# Fitting a Nanobody to a Mixed Greasy and Charged Strand Surface

The site poses two chemical problems at once. Its strands present aromatic and aliphatic side chains, which favor nonpolar packing, but acidic and basic residues sit among them, and a binder that buries a charge without a partner usually pays for it. A good interface has to satisfy both kinds of neighbor.

The target is a polyketide cyclase/dehydrase and lipid transport family protein from Actinomycetes; the sequence may be one domain of it. The binder is a nanobody. Structures and binding outcomes alike were computed by a model, and nothing was measured in the laboratory.

Target sequence: MPQVDVVDETFVVAPPGAVAAVFADPAAWRGFWPDLRPKVYADRGDEGMRWTVTGALTGTMEVWLEPVLDGTLLHYFLRADLPGSPSPRRLHREKTRRQLAAKALAFRLKTILEDGRAPGCAP

Starting nanobody sequence: EVQLVESGGGLVQAGESLRLSCAASGSISNIGSSGWYRQPPGKQREGVAAILINGKALYAESVKGRFAISKANAKNTVYLQMNSLRPEDTAVYYCKVFANYEFYWGQGTQVTVSS

The predicted pose of the binder on its target:
């Protein structure tokens, strides 16, 4: 069982292809995960992306894109371990930090894809 | 494996109500979002409603105000309350559940609304 096991769901008013394009750009990964080194092990196109990760954590990270109604439901997973033998306090802080980072990612994604789309405007 | 069983469909008159249930069984370690889809006769399957892991509900415009999605996590069951039914709501209704890092579909339940 991974020490850090984060699951998050975010709904974005954008088609799956537009969401997938953001995650397909390696330049975006440094902004989302500045202390991780993601390496793609499965590119699923409009269905999502799966990475191995190294750096501050070692493990796997995935986004799964589900078309839902007028947008995309983003399922985010991070399953990774801290190096060495971290204390229970360090593990708790890291999990909390990664849960908050998942929410920040969701906010940034909405800003990228929903920016300039006021109510009543075309996507 | 996770298995989904829909129930509650049937034949009703326009204006009546039905409540669909989708019970998930099997090895369930991580329940995410759930939803309902429908396939009207001769048409493509379309989304009806979704309920996210945090309880937020989303609806297709055509059913807003008439349908209500809910869940009972302790029972691994998702419900669709369908009020003020119309003939155009006639379709096979499917539940879809994200669990154990996979998507699962039910086999469908027929809803027929006569005028």
């Amino acid at each position: 069982m991974p020490q850090v096991d984060v699951v998050d769901e975010t709904f974005v008013v954008a088609p799956p292809g537009a969401v997938a394009a953001v995650f397909a750009d390696p330049a975006a990964w440094r902004g989302f995960w500045p202390d991780l080194r993601p390496k793609v092990y499965a590119d699923r196109g409009d269905e999502g992306m799966r990475w191995t990760v190294t750096g501050a954590l070692t493990g796997t990270m995935e986004v799964w894109l589900e078309p839902v109604l007028d947008g995309t439901l983003l399922h985010y997973f991070l399953r990774a371990d801290l190096p060495g033998s971290p204390s229970p306090r360090r593990l708790h802080r890291e999990k909390t930090r990664r849960q908050l980072a998942a929410k920040a990612l969701a906010f940034r994604l909405k800003t990228i894809l929903e920016d300039g789309r006021a109510p009543g405007c075309a996507p | 494996e996770v298995q989904l069983v829909e129930s509650g469909g049937g034949l009703v008159q326009a204006g009546e109500s039905l409540r669909l249930s989708c019970a998930a069984s099997g090895s369930i370690s991580n329940i995410g979002s759930s939803g309902w889809y429908r396939q009207p006769p001769g048409k493509q399957r379309e989304g009806v409603a979704a309920i996210l892991i945090n309880g937020k509900a989303l609806y297709a415009e055509s059913v807003k105000g008439r349908f209500a999605i809910s869940k009972a996590n302790a029972k691994n069951t998702v419900y669709l309350q369908m009020n003020s039914l119309r003939p155009e709501d006639t379709a096979v209704y499917y539940c879809k559940v994200f669990a154990n890092y996979e998507f699962y579909w039910g086999q469908g339940t027929q809803v027929t609304v006569s005028s």

Residues are numbered sequentially along each chain. In the starting model, binder CDR3 covered the aromatic side of the site: F98 packed against target W64, H75 and F77, F103 against W64, E66 and H75, and Y101 against F77 and R79, with a hydrogen bond to R79. Binder K96 formed a salt bridge with target E66. In CDR1 and CDR2, the backbones of S33 and I53 hydrogen-bonded to target E9, while L52 packed on L73 and L58 on F11.

## The aromatic patch and the E9 strand

The first design carried F98→Y, a substitution in the middle of CDR3. Predicted binding was weaker, and the starting nanobody remained the parent. F98 had packed on target W64, H75 and F77; Y98 was not placed reliably. The tyrosine keeps the ring but adds a polar hydroxyl, which may have suited this largely aromatic pocket poorly.

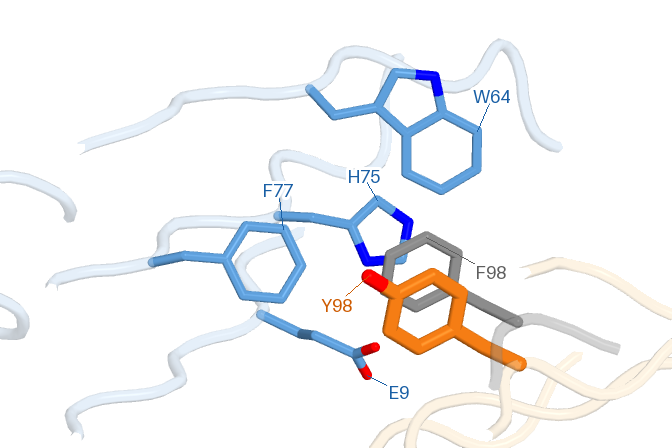
Close-up of F98→Y with target residues E9, W64, H75 and F77; the old side chain is gray, the new one orange and the target blue. Only one of the repeated predictions is pictured each time, with dashes for its possible hydrogen bonds; the text goes by what most predictions agree on, which may be fewer bonds.

The next design carried L52→D in CDR2. The substitution was predicted to impair binding, so the parent was unchanged. L52 had packed on target L73, and the model gave no dependable position for D52. A likely reason is that a negative charge is a poor replacement for a nonpolar side chain beside a leucine.

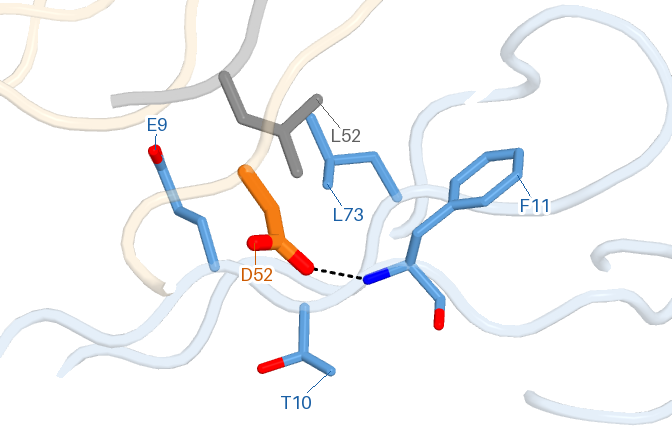
Close-up of L52→D with target residues E9, T10, F11 and L73.

One position along CDR2, the following design carried I53→R. The modelled interface improved, and this design became the parent. I53 had packed on target E9 and hydrogen-bonded to it through its backbone. R53 kept both contacts and also packed on V7. The positive charge near acidic E9 probably helped, although no salt bridge was modelled at this stage.

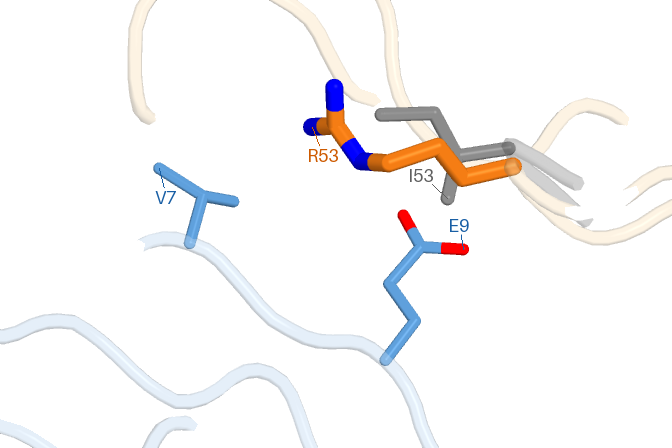
Close-up of I53→R with target residues V7 and E9.

The same position was then changed by R53→N. Predicted affinity decreased sharply, and the parent kept R53. The arginine's packing on target V7 and E9, and its backbone hydrogen bond to E9, could not be confirmed for N53. Asparagine is polar but shorter and uncharged, so it plausibly offered E9 less.

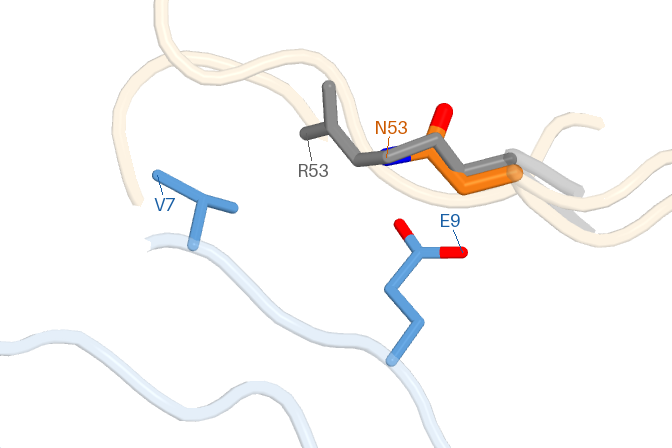
Close-up of R53→N, with the variant laid onto the earlier design's pose and target residues V7 and E9 drawn.

## CDR1 and CDR3 around E9 and W64

Two substitutions came together in the next design: G32→S in CDR1 and F103→Y in CDR3. The pair was predicted to weaken binding, and neither was carried forward. S32 made only marginal contact with target E9 and H75, where G32 had grazed E9 alone. Y103 still packed on W64 and E66, and binder K96 gained packing on E66. These contacts do not explain the loss, nor do they show which substitution caused it.

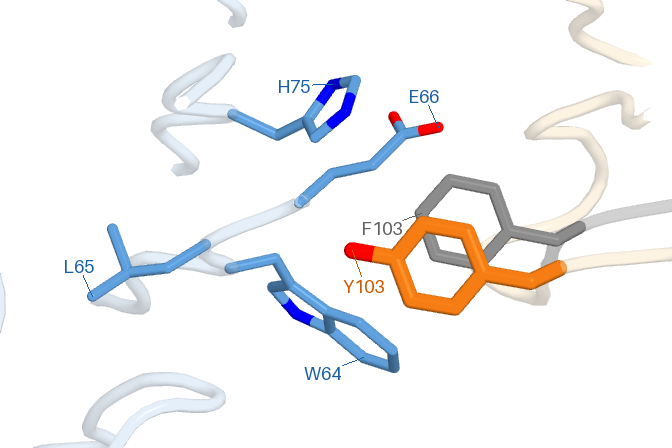
Close-up of F103→Y with target residues W64, L65, E66 and H75.

In CDR1, the design that followed carried S33→T. It was predicted to destabilize the complex strongly, leaving the parent in place. S33 had hydrogen-bonded to target E9 through its backbone, and the model could not place T33 with confidence. Threonine keeps the hydroxyl but adds bulk, which may have been hard to fit here.

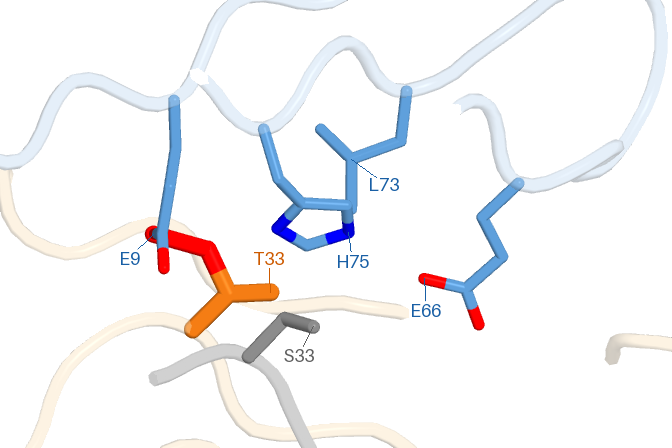
Close-up of S33→T with target residues E9, E66, L73 and H75.

Another design paired F98→L with F103→L, both in CDR3. The modelled interface deteriorated greatly, and the parent retained both phenylalanines. F98 had packed on target W64, H75 and F77, and F103 on W64 and E66; neither leucine had a trustworthy placement. Losing two aromatic rings beside an aromatic patch is a plausible cause, but the pair cannot be separated.

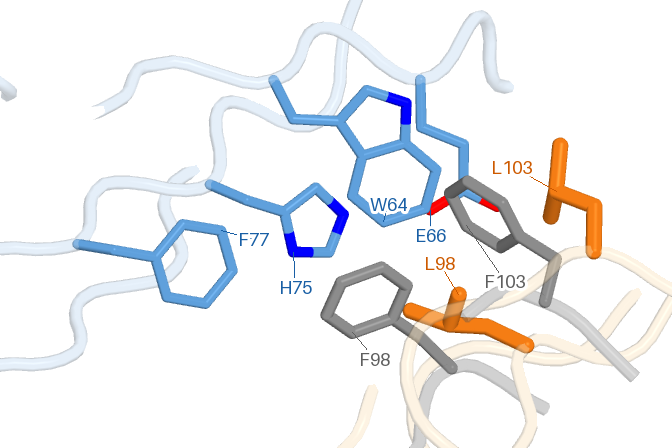
Close-up of F98→L and F103→L with target residues W64, E66, H75 and F77.

## CDR2 and its neighbors

CDR2 was revisited with R53→Y. Predicted binding was far weaker, and R53 stayed in the parent. The arginine had packed on target V7 and E9 and hydrogen-bonded to E9 through its backbone, whereas Y53 had no reliable pose. Tyrosine is large enough to reach neighbors but lacks the positive charge that probably suited E9.

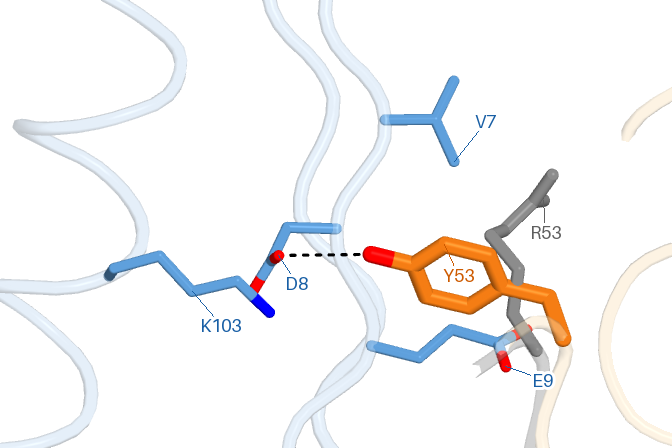
Close-up of R53→Y with target residues V7, D8, E9 and K103.

The next design combined S33→N in CDR1 with Y59→V in CDR2. Together they were predicted to impair binding severely, and the parent did not change. S33 had supplied its backbone hydrogen bond to target E9, while Y59 had made only a marginal contact with L69. Neither replacement was placed confidently. N33 is bulkier than serine, which may have contributed, but the two effects remain entangled.

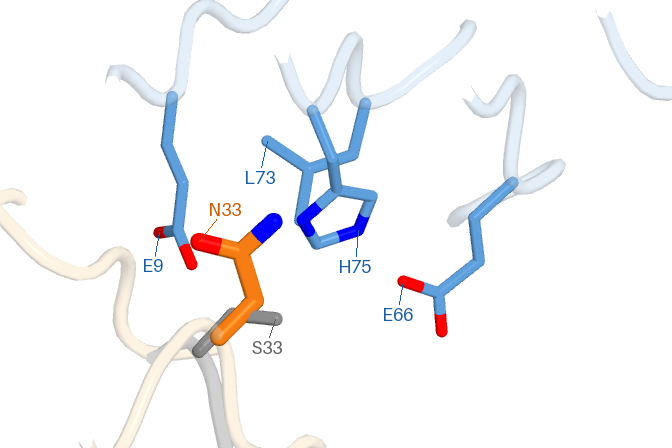
Close-up of S33→N, with the variant laid onto the earlier design's pose and target residues E9, E66, L73 and H75 drawn.

At the start of CDR2, a design carried A50→G. Its predicted affinity decreased, so A50 was retained. The alanine had only brushed target V68, and G50 kept no steady contact with the target. Removing the small nonpolar methyl group may have cost a little packing, though so slight a contact leaves much of the result unexplained.

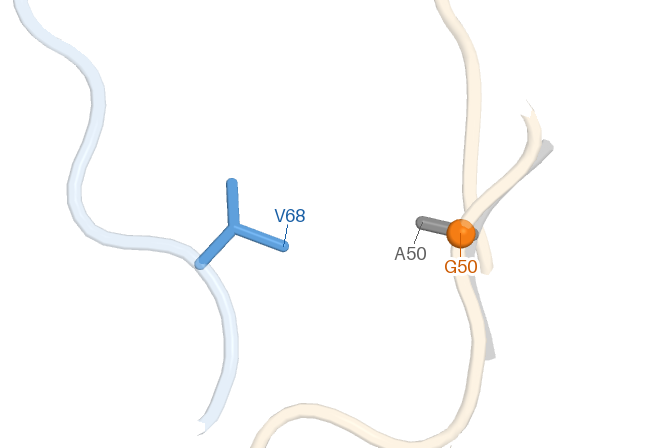
Close-up of A50→G with target residue V68.

## The F77 and R79 edge, and CDR1 again

Late in CDR3, the next design carried Y101→R. The modelled interface improved greatly, and this design became the new parent. In the previous parent, Y101 had packed on target F77. R101 kept that packing and formed a salt bridge with E62, but it also lay close to R79, which has the same charge. The pairing with E62 probably outweighed that repulsion.

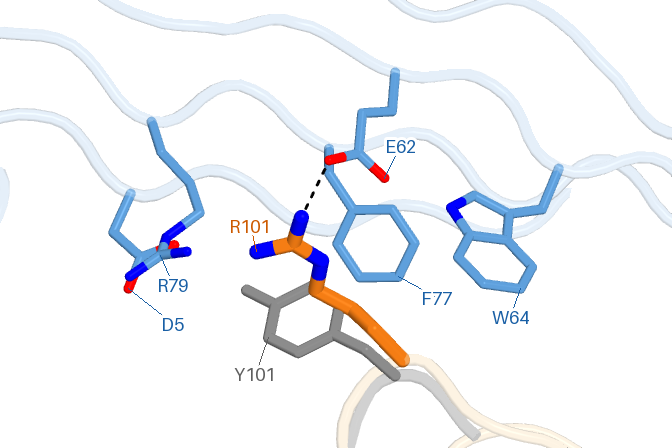
Close-up of Y101→R with target residues D5, E62, W64, F77 and R79.

S33 was then changed once more, by S33→L. The substitution was predicted to destabilize the complex strongly, and the parent kept its serine. The backbone hydrogen bond from S33 to target E9 had no dependable counterpart in the variant. Leucine, like the other replacements tried here, is larger than serine, so limited room remains a reasonable inference.

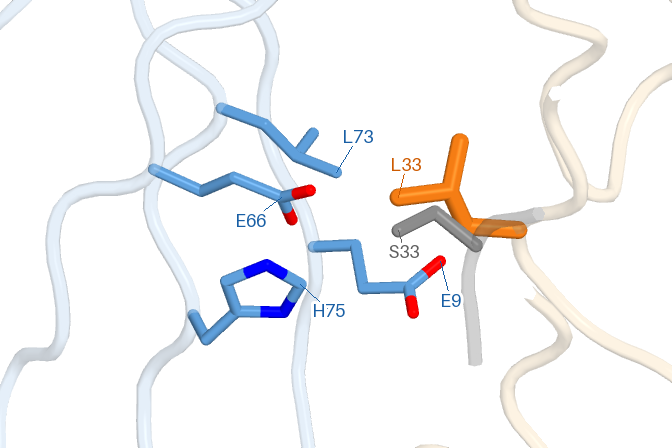
Close-up of S33→L with target residues E9, E66, L73 and H75.

## CDR2 against F11 and E9

The following design joined N30→D in CDR1 with L58→Y in CDR2. Predicted binding was stronger, and both substitutions entered the parent. N30 had lightly touched target V7 and F77; D30 touched only F77. Y58 packed on F11, as L58 had. Elsewhere, binder L52 gained packing on E9, and R53 gained a salt bridge with E9. That new charge pairing may explain the gain, but neither substitution can claim it alone.

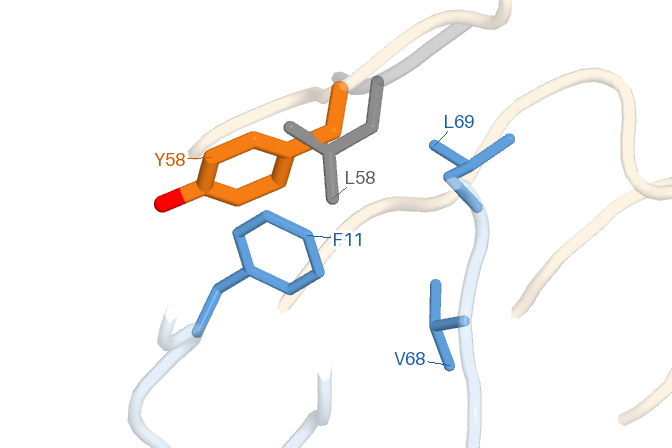
Close-up of L58→Y with target residues F11, V68 and L69.

R53→L and F103→L were introduced together in the next design. They were predicted to weaken binding, and the parent was kept. L53 retained the backbone hydrogen bond to target E9 and packing on it, but lost the salt bridge and the packing on V7. L103 still packed on W64 and E66. The lost charge pairing is a plausible cause, though F103→L may also have contributed.

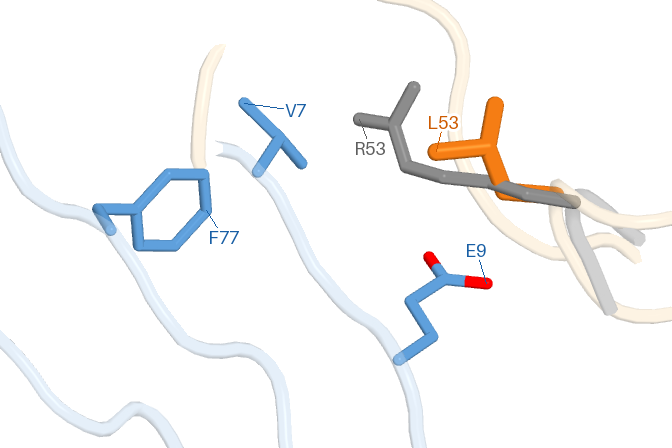
Close-up of R53→L with target residues V7, E9 and F77.

At the F11 contact, a design carried Y58→M. Predicted binding was essentially unchanged, so the parent kept Y58. M58 packed on target F11 just as the tyrosine had, which suggests that another sizeable, largely nonpolar side chain can serve here. Binder L52 lost its packing on E9, without a matching change in the outcome.

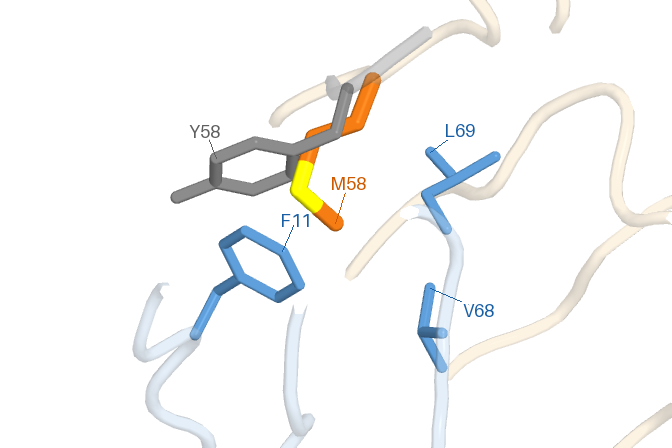
Close-up of Y58→M with target residues F11, V68 and L69.

Back in CDR1, another design carried G32→K. It was predicted to impair binding severely, and G32 remained. The glycine had only grazed target E9, and the model found no reliable position for K32. Despite its charge being opposite to that of E9, the long side chain may have been too large for this position.

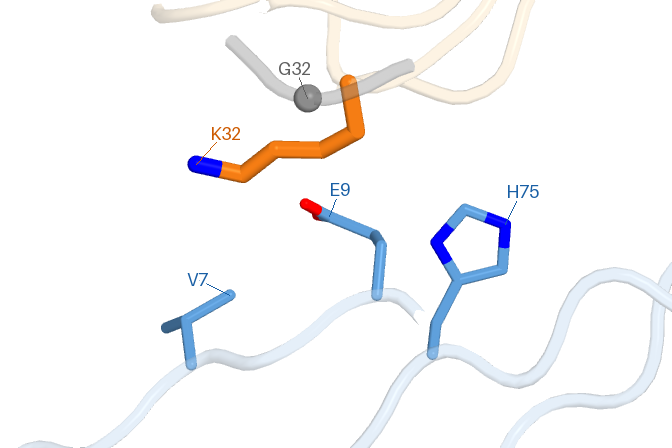
Close-up of G32→K with target residues V7, E9 and H75.

## The completed interface

The overall best was the last parent, which combined I53→R, Y101→R, N30→D and L58→Y. Its predicted binding was far stronger than that of the starting nanobody, and its interface was modelled with confidence.

Final nanobody sequence: EVQLVESGGGLVQAGESLRLSCAASGSISDIGSSGWYRQPPGKQREGVAAILRNGKAYYAESVKGRFAISKANAKNTVYLQMNSLRPEDTAVYYCKVFANREFYWGQGTQVTVSS

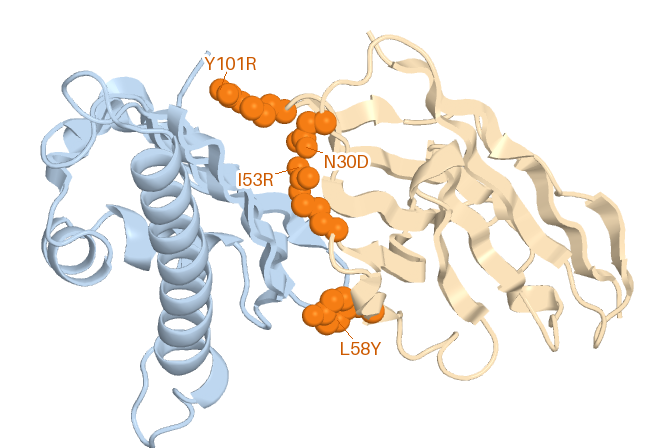
The whole final complex, with the target pale blue, the binder pale orange and the side chains that differ from the start shown as orange spheres.

## What this target wants from a binder

The predictions favor a binder that pairs nonpolar packing with positive charges set opposite the target's acids. At position 53, arginine was favored over every alternative tried, although leucine was tested there only alongside F103→L. At 101, arginine was favored over tyrosine, with target E62 as its partner and R79 as a nearby liability. K96 was never varied, but its modelled salt bridge with E66 fits the same pattern.

The aromatic patch of W64, H75 and F77 appears to want phenylalanine at 98, since tyrosine alone was unfavorable. Phenylalanine at 103 is also the safer choice, though its replacements were always tested in company. Position 52 favors a nonpolar side chain over an acidic one, and position 58 accepts tyrosine or methionine against F11. The value of D30 remains unresolved, because it arrived with Y58.

In CDR1, the predictions favor small residues: serine at 33, where the backbone meets E9, and glycine at 32, where lysine was strongly unfavorable and serine was tried only within a pair. Alanine at 50 was favored over glycine. The substitutions to avoid are therefore added bulk at 32 and 33, an acid at 52, and the loss of positive charge at 53.